Side-chain edits to a nanobody against a Burkholderiales Tdi1 domain protein

The target was a T6SS immunity protein Tdi1 domain-containing protein from Burkholderiales, or possibly one domain of it: MTYVLFHEPQPIERLGCWQRKLPPFTHVAGYSGLGHFFLHNAQTSEFAVCHPFRQAYKSYGVFESVAAFESTVLQDAGFAMYVLRPSHQAAIAERLGALGQDEVYIPRPYPFLGGTEAPESYEKGDFWVFAEIVGMCHGFA

The starting binder was a 114-residue nanobody (VHH): QVQLVETGGGLVQPGGSLRLSCTASGFLLKLFEVTWYRQAPGKQRELVAVIDRTGSDTNYTDSVRGRFTISRDNTKNMVYLQMNSLKPEDTAVYYCNVDFSDSWGQGTQVTVSS

Backbone model:
């Protein structure tokens, strides 16, 4: 799988230093194997995808459910190819193995610190720890 | 079969016009911000114009502002670059791409020559 959706959306506070940088989103619906955050506004049902290395998110609008967001956006062939990058994740997994619970592939160094994201430059780590470290590197703390 | 294809390049005289097309196959282009880039021989690829998902927000590099217009038709799965008042320094291969992609198509050659 190239992404994970939580059984229950997690409160935005679990992203620590990111929480004040991501209004109006209130929850994390999931993450990609490459560390993108899937964001949800529980009041409006707006969904977005955060690209943590770029300090940016892209809103995809309002969906009636997480399942509708998944089928329309996360399972779109272009989103898969360009954002989730299944062939790239597979190349990383050939060296590191599949992701376990709460794990993501993490490039070293990060792209904004000069990393190339070559498949051999990755390690595995905890998504929540990864998110906090990247936010600290952007100076959010 | 997911791909972006650039078309519409050619040879024109200075002051002429061309319309480039970026066509998506196998996916919904409406999910993406689209950027036109260009690369002249011996130079780095540079941003030319960007358009948001709905077409309501656009931006341009200074050297083309007022001469080039980016637009999109999401019902046709296409983005366009209308290039007017072309100059020799606009000569380049032009590429379209979607947000955060590092995959590049063949591009389309634009040559402005007197």
């Amino acid at each position: 799988m190239t992404y994970v959706l939580f059984h229950e959306p997690q409160p935005i506070e679990r992203l620590g230093c990111w929480q004040r940088k991501l209004p109006p989103f209130t929850h994390v619906a999931g993450y990609s194997g490459l560390g993108h955050f899937f964001l949800h506004n529980a009041q409006t049902s707006e969904f977005a995808v955060c690209h943590p290395f770029r300090q940016a998110y892209k809103s995809y609008g309002v969906f009636e459910s997480v399942a509708a967001f998944e089928s329309t956006v996360l399972q779109d062939a272009g989103f898969a190819m360009y954002v989730l990058r299944p062939s790239h994740q597979a190349a990383i997994a050939e060296r590191l193995g599949a992701l376990g619970q709460d794990e993501v592939y993490i490039p070293r160094p990060y792209p904004f610190l000069g990393g190339t994201e070559a498949p051999e430059s990755y390690e595995k780590g905890d998504f929540w720890v990864f998110a906090e470290i990247v936010g600290m590197c952007h100076g959010f703390a | 079969q997911v791909q972006l294809v650039e078309t519409g390049g050619g040879l024109v005289q200075p002051g002429g016009s061309l319309r480039l097309s970026c066509t998506a196959s196998g996916f919904l282009l409406k999910l993406f911000e689209v950027t036109w880039y260009r690369q002249a021989p011996g130079k780095q690829r540079e941003l030319v114009a960007v358009i948001d998902r709905t077409g309501s927000d656009t931006n341009y590099t200074d050297s083309v502002r007022g001469r080039f217009t980016i637009s999109r038709d999401n019902t046709k799965n296409m983005v366009y670059l209308q290039m007017n008042s072309l100059k020799p320094e606009d000569t380049a291969v032009y590429y379209c791409n979607v947000d955060f992609s590092d995959s590049w198509g063949q591009g389309t050659q634009v040559t402005v020559s007197s």

The site had a helical side, with target residues Thr72, Val73, Ala77, Gly78, Phe79, Met81, Tyr82 and Val83, plus Asp76 in a loop. Its strands supplied His36, Val49, Cys50, His51, Ala56 and Lys58 through Gly61, with Arg54 in another loop. All structures and binding outcomes here came from prediction, and none was measured.

Each design was made from the best sequence so far, called the parent sequence, and compared with it. Residues are numbered sequentially along each chain, without an antibody numbering scheme.

1. The L31H mutation was predicted to compromise affinity for the target. Leu31, in the binder's CDR1, had packed against target residues Tyr60, Val73 and Asp76, whereas the histidine variant could not be placed with confidence. A polar imidazole was probably a poorer partner than leucine for the greasy surfaces of the valine and the tyrosine ring. The edit was dropped.

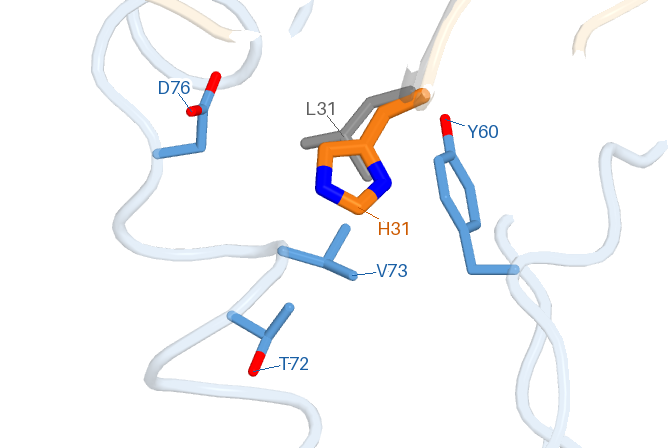
L31H laid onto the parent's pose, with the old side chain gray, the new one orange, and target residues Tyr60, Thr72, Val73 and Asp76 blue. These views use one predicted model apiece and draw its polar contacts as dashes; the text follows the consensus of the predictions, so the two can differ.

2. Carrying V98I, the binder was expected to attach with about equal firmness. Val98 in CDR3 had rested against the target's Tyr82. Isoleucine keeps the branched hydrocarbon character and adds one carbon, which may be why little changed, although its pose was too uncertain to show contacts. Valine stayed.

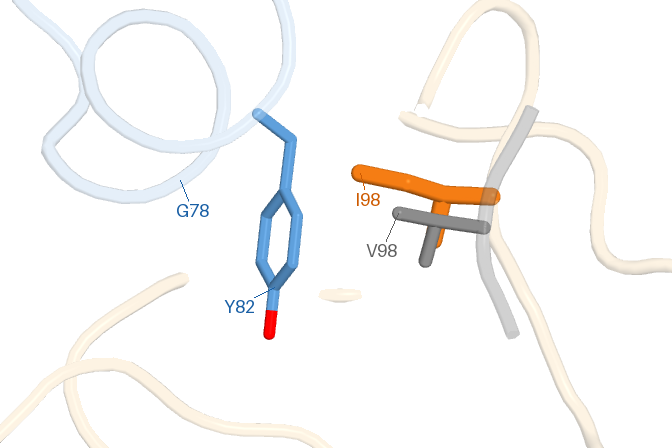
V98I with target residues Gly78 and Tyr82.

3. G26I was worth a look, because it impaired predicted binding. Gly26 in CDR1 had only grazed the target's Ala77, and no reliable pose emerged with isoleucine. So faint a contact did not explain the loss; perhaps the loop needed glycine's backbone freedom or lacked room for a side chain. The parent sequence stood.

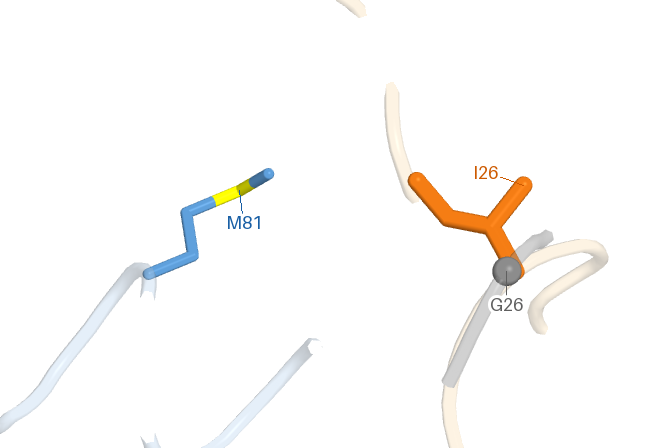
G26I with target residue Met81.

4. The S101R mutation boosted predicted affinity. This CDR3 position packed against the target's Tyr82 both before and after, so the gain did not come with a new partner. Arginine can lay its long chain and flat, charged guanidinium group along an aromatic ring, and it may have covered the tyrosine better than the small serine had. This design became the parent sequence.

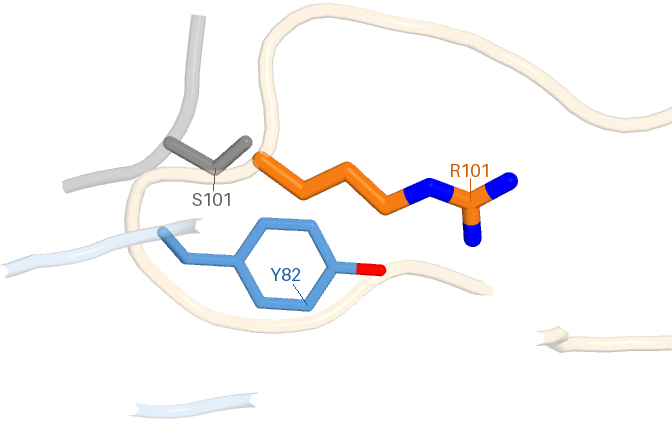
S101R with target residue Tyr82.

5. Carrying F27I/R101T, the binder was predicted to attach far less firmly. Phe27 in CDR1 had lain against target Gly78 and Tyr82, and the binder's Arg101 had met the same tyrosine. The variant had no dependable pose. Shorter, beta-branched side chains plausibly left Tyr82 poorly covered, but this design could not divide the blame between the edits. Neither was kept.

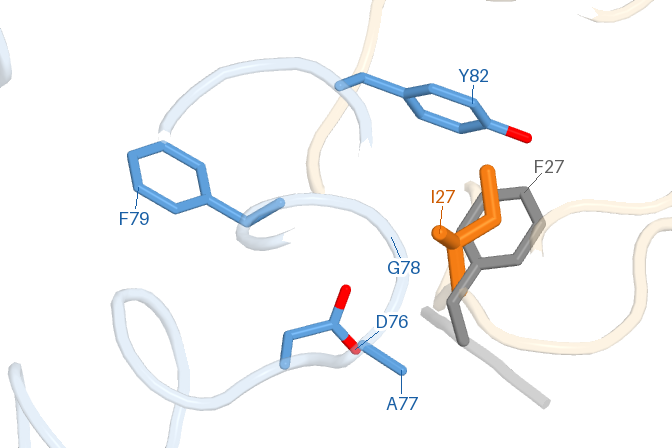
F27I overlaid on the parent's pose, with target residues Asp76, Ala77, Gly78, Phe79 and Tyr82.

6. F27H/R101V deserved a look, because it severely impaired modelled binding. Histidine kept a ring where binder Phe27 had met target Gly78 and Tyr82, though a smaller and more polar one, while valine gave up the reach and charge of Arg101. Either change could have mattered, and the complex was too uncertain to say more. Both were discarded.

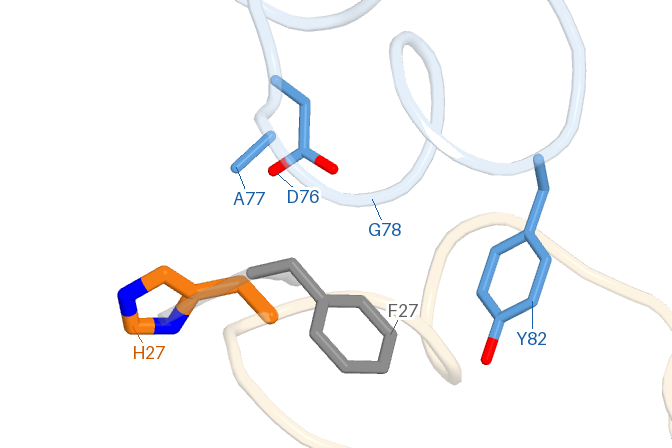
F27H with target residues Asp76, Ala77, Gly78 and Tyr82.

7. The R101M mutation sharply compromised computed affinity. Arginine's contact with target Tyr82 gave way to an unsettled pose, this time with the binder's Phe27 intact. Since methionine is also long and flexible, length alone seemed insufficient, and the charge or flat shape of the guanidinium was probably what counted. Arg101 was retained.

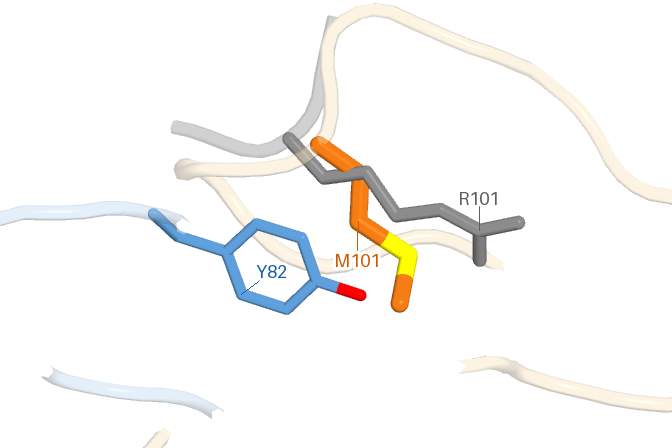
R101M laid onto the parent's pose, with target residue Tyr82.

8. With F32Y, the binder was expected to hold the target far less firmly. Phe32 in CDR1 had nestled against target Gly78, Phe79 and Tyr82, and the variant could not be positioned reliably. Tyrosine adds only a hydroxyl, but in a snug nonpolar spot that group may have clashed, or shed its water without finding a hydrogen bond in return. Phenylalanine stayed.

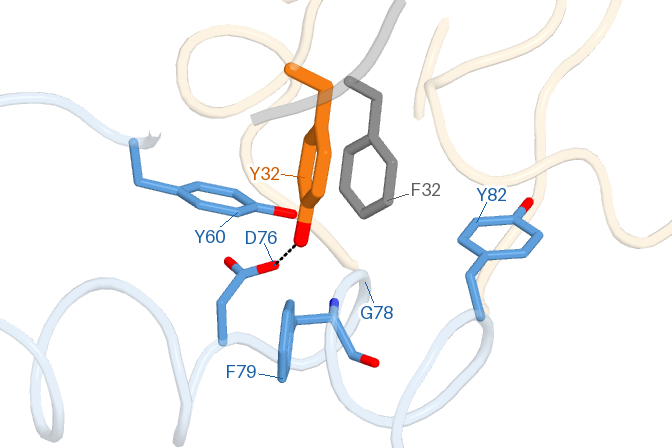
F32Y with target residues Tyr60, Asp76, Gly78, Phe79 and Tyr82.

9. F27L/L28I was of interest because it greatly impaired predicted binding. In the parent's CDR1, Phe27 covered target Gly78 and Tyr82, while Leu28 touched target Asp76 and made a backbone hydrogen bond to it. No trustworthy pose resulted. Losing the ring could have been responsible, as could a branch placed next to that hydrogen-bonded backbone. The pair was dropped.

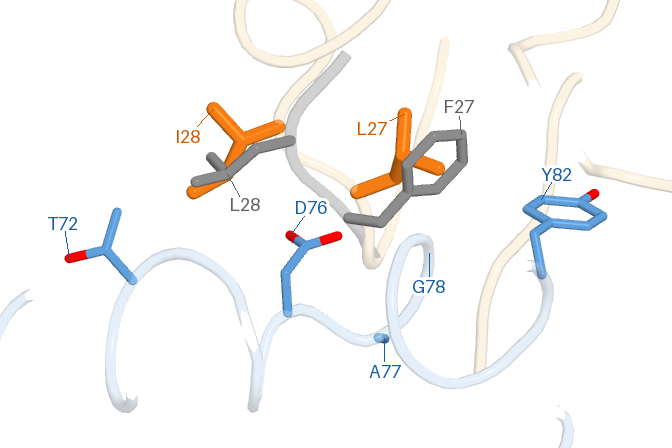
F27L/L28I with target residues Thr72, Asp76, Ala77, Gly78 and Tyr82.

10. The L31S mutation was predicted to cost a great deal of affinity, and was not kept. Serine is short and polar, so it probably could not fill the space that the binder's leucine had occupied against target Tyr60, Val73 and Asp76. The model gave no clear placement to check this against, but the loss agreed with the histidine result.

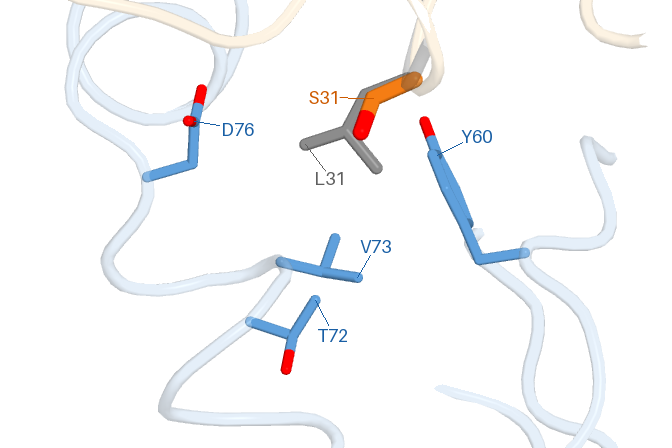
L31S overlaid on the parent's pose, with target residues Tyr60, Thr72, Val73 and Asp76.

11. Carrying F27N, the binder was modelled as attaching far less firmly, and its position was uncertain. This edit isolated binder position 27. A helical glycine such as the target's Gly78 leaves a flat patch where a ring can lie close, and a small polar amide presumably could not cover both that patch and Tyr82. Phe27 remained.

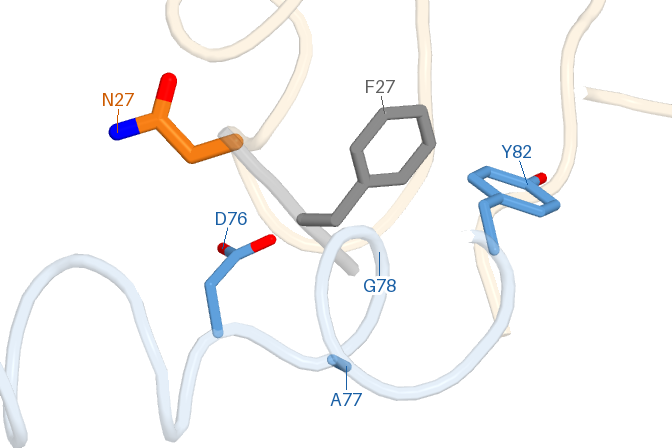
F27N laid onto the parent's pose, with target residues Asp76, Ala77, Gly78 and Tyr82.

12. L28K/L31N was worth noting, because it badly impaired computed binding. Both binder leucines had contacted target Asp76, and Leu31 had also reached Tyr60 and Val73. A lysine might in principle pair with the aspartate, but there was no credible pose to support that. Another polar residue at position 31 could have explained the loss, although the lysine's share was unknown. Neither edit went forward.

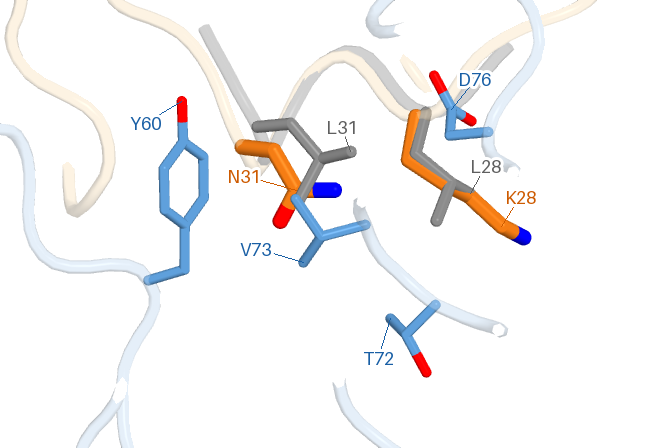
L28K/L31N overlaid on the parent's pose, with target residues Tyr60, Thr72, Val73 and Asp76.

13. The F32P mutation heavily compromised predicted affinity and was set aside. It removed the binder ring that had met target Gly78, Phe79 and Tyr82, leaving no well-defined complex. Proline also restricts the backbone and lacks an amide hydrogen, so a distorted CDR1 may have added to the lost packing.

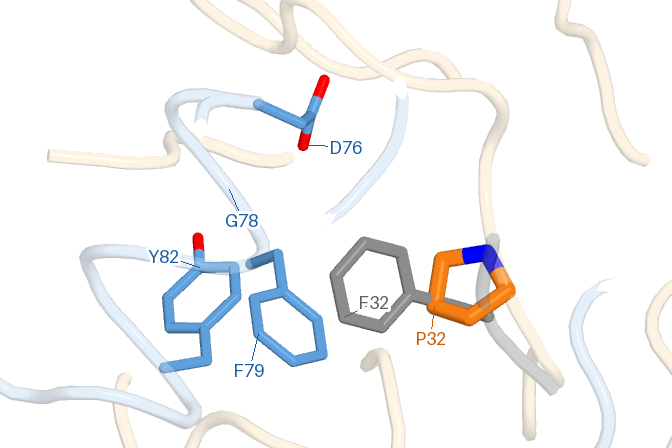
F32P laid onto the parent's pose, with target residues Asp76, Gly78, Phe79 and Tyr82.

14. With L31G, the binder was expected to attach much less firmly. Glycine offered no side chain to target Tyr60, Val73 and Asp76, and the pose was unresolved. Histidine, serine and glycine had now each fared worse as single edits, which suggested that this spot needed leucine's nonpolar bulk. Leu31 stayed.

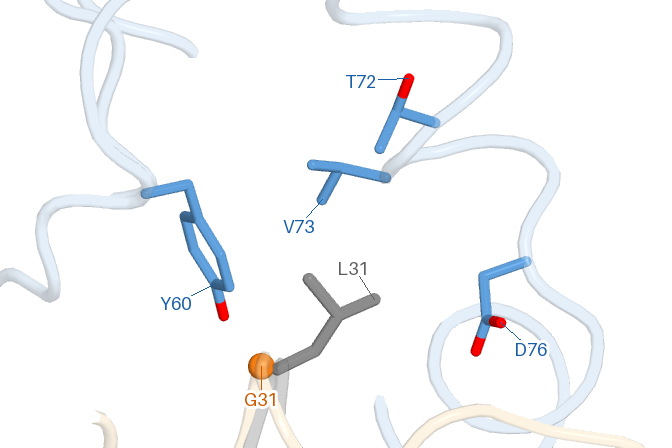
L31G overlaid on the parent's pose, with target residues Tyr60, Thr72, Val73 and Asp76.

15. F27L merited a look, because it strongly impaired predicted binding even with the binder's Leu28 untouched. Leucine preserved the hydrophobic character facing target Gly78 and Tyr82, yet gave no convincing pose. Taken with the asparagine result, this pointed to the size and flatness of the phenyl ring as the useful features. The parent sequence was unchanged.

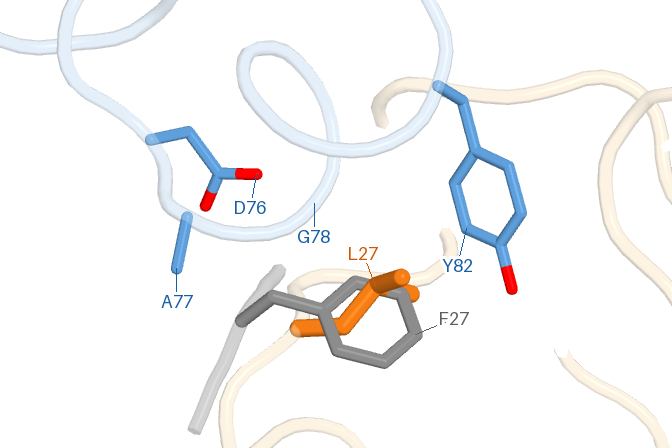
F27L with target residues Asp76, Ala77, Gly78 and Tyr82.

16. The G26P/L28A mutations greatly reduced modelled affinity, and the binder could not be placed securely. Proline put a rigid residue where Gly26 had brushed target Ala77, and alanine trimmed the leucine that had leaned on target Asp76. Alanine can still make a backbone hydrogen bond, so altered loop shape or lost packing seemed plausible causes, with neither edit isolated. Both were dropped.

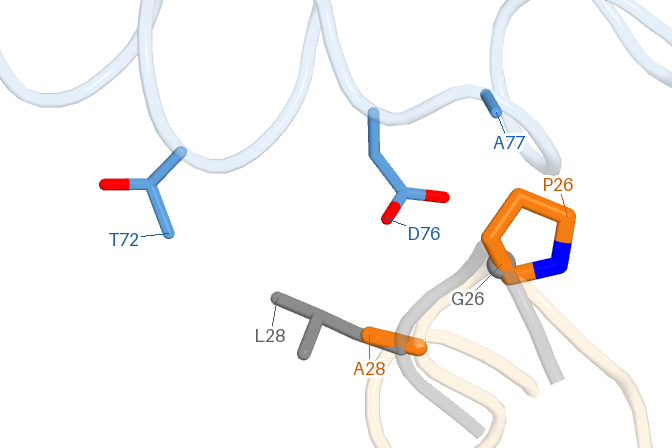
G26P/L28A with target residues Thr72, Asp76 and Ala77.

17. Carrying F100W, the binder was predicted to attach far more firmly. Phe100 in CDR3 had packed against target His51, Arg54, Lys58, Tyr82 and Val83. Tryptophan kept His51, Lys58 and Val83, exchanged Arg54 and Tyr82 for the strand residues His36 and Val49, and formed a hydrogen bond to Tyr60. The larger indole apparently fitted the strand surface better, and its NH offered a donor that phenylalanine lacks. Elsewhere, the binder's Glu33 regained a salt bridge to target Lys58 seen in the starting design, its Asp99 came to pack on that lysine, and its Arg53 gained a hydrogen bond to the backbone of target Tyr60. Binder Leu28 lost its packing on Asp76. This design became the parent sequence.

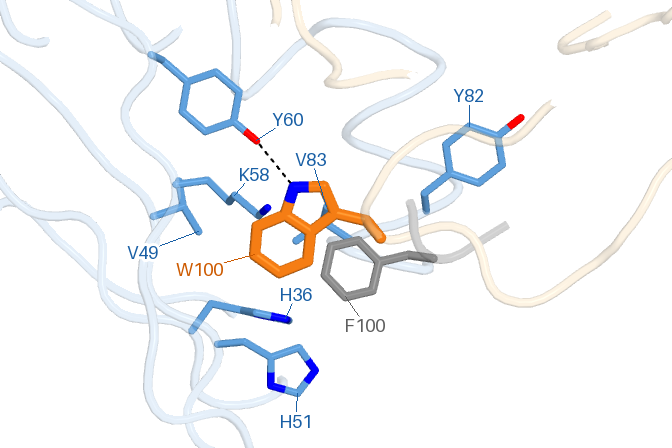
F100W with target residues His36, Val49, His51, Lys58, Tyr60, Tyr82 and Val83.

18. D57S/D99W was worth a look, because it improved predicted binding. Binder position 57, in CDR2, made no consistent target contact as either residue. In CDR3, Asp99 had packed on target Lys58 and formed a salt bridge with it. Trp99 gave up the charge pair but kept the packing, spread onto target His51, Arg54 and Ala56, and made a backbone hydrogen bond to Arg54. Meanwhile, binder Phe32 lost its contact with Tyr82. The broader surface made tryptophan the likelier contributor, but the edits were never separated, and each also removed a negative charge. Both were kept.

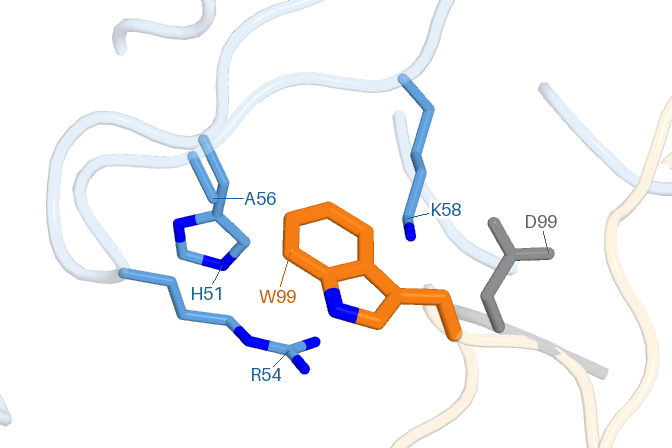
D99W with target residues His51, Arg54, Ala56 and Lys58.

The best design overall carried D57S/D99W/F100W/S101R, had a confidently modelled interface, and was predicted to bind far better than the starting nanobody: QVQLVETGGGLVQPGGSLRLSCTASGFLLKLFEVTWYRQAPGKQRELVAVIDRTGSSTNYTDSVRGRFTISRDNTKNMVYLQMNSLKPEDTAVYYCNVWWRDSWGQGTQVTVSS

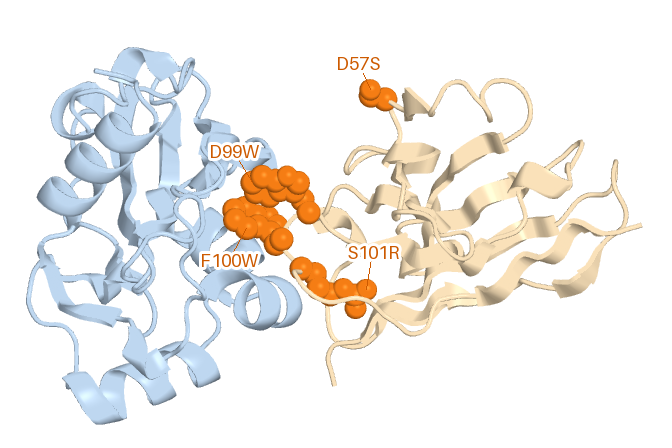
The whole final complex, with the target pale blue, the binder pale orange, and side chains that differ from the start as orange spheres.

On the target's helical side, the predictions favored the original nonpolar CDR1 residues: Phe27 over Gly78 and Tyr82, Leu31 against Val73 and Asp76, and Phe32 against Gly78 and Phe79. Binder Leu28 supplied a backbone hydrogen bond to Asp76, though it was never edited alone. Target Tyr82 was also flanked by the binder's Val2, Val98 and Arg101. Isoleucine did about as well as valine at 98, while arginine outperformed both serine and methionine at 101.

On the strand side, the predictions favored large aromatics in CDR3. The clearest case was Trp100, which combined broad packing with a hydrogen bond to target Tyr60; Trp99 was supported only together with Ser57. Binder Glu33 and Arg53, never edited, added a salt bridge to target Lys58 and a hydrogen bond to the backbone of target Ser59. The binder changes to avoid, by these predictions, were nonaromatic replacements at 27, small or polar residues at 31, tyrosine or proline at 32, and a bulky residue such as isoleucine at 26.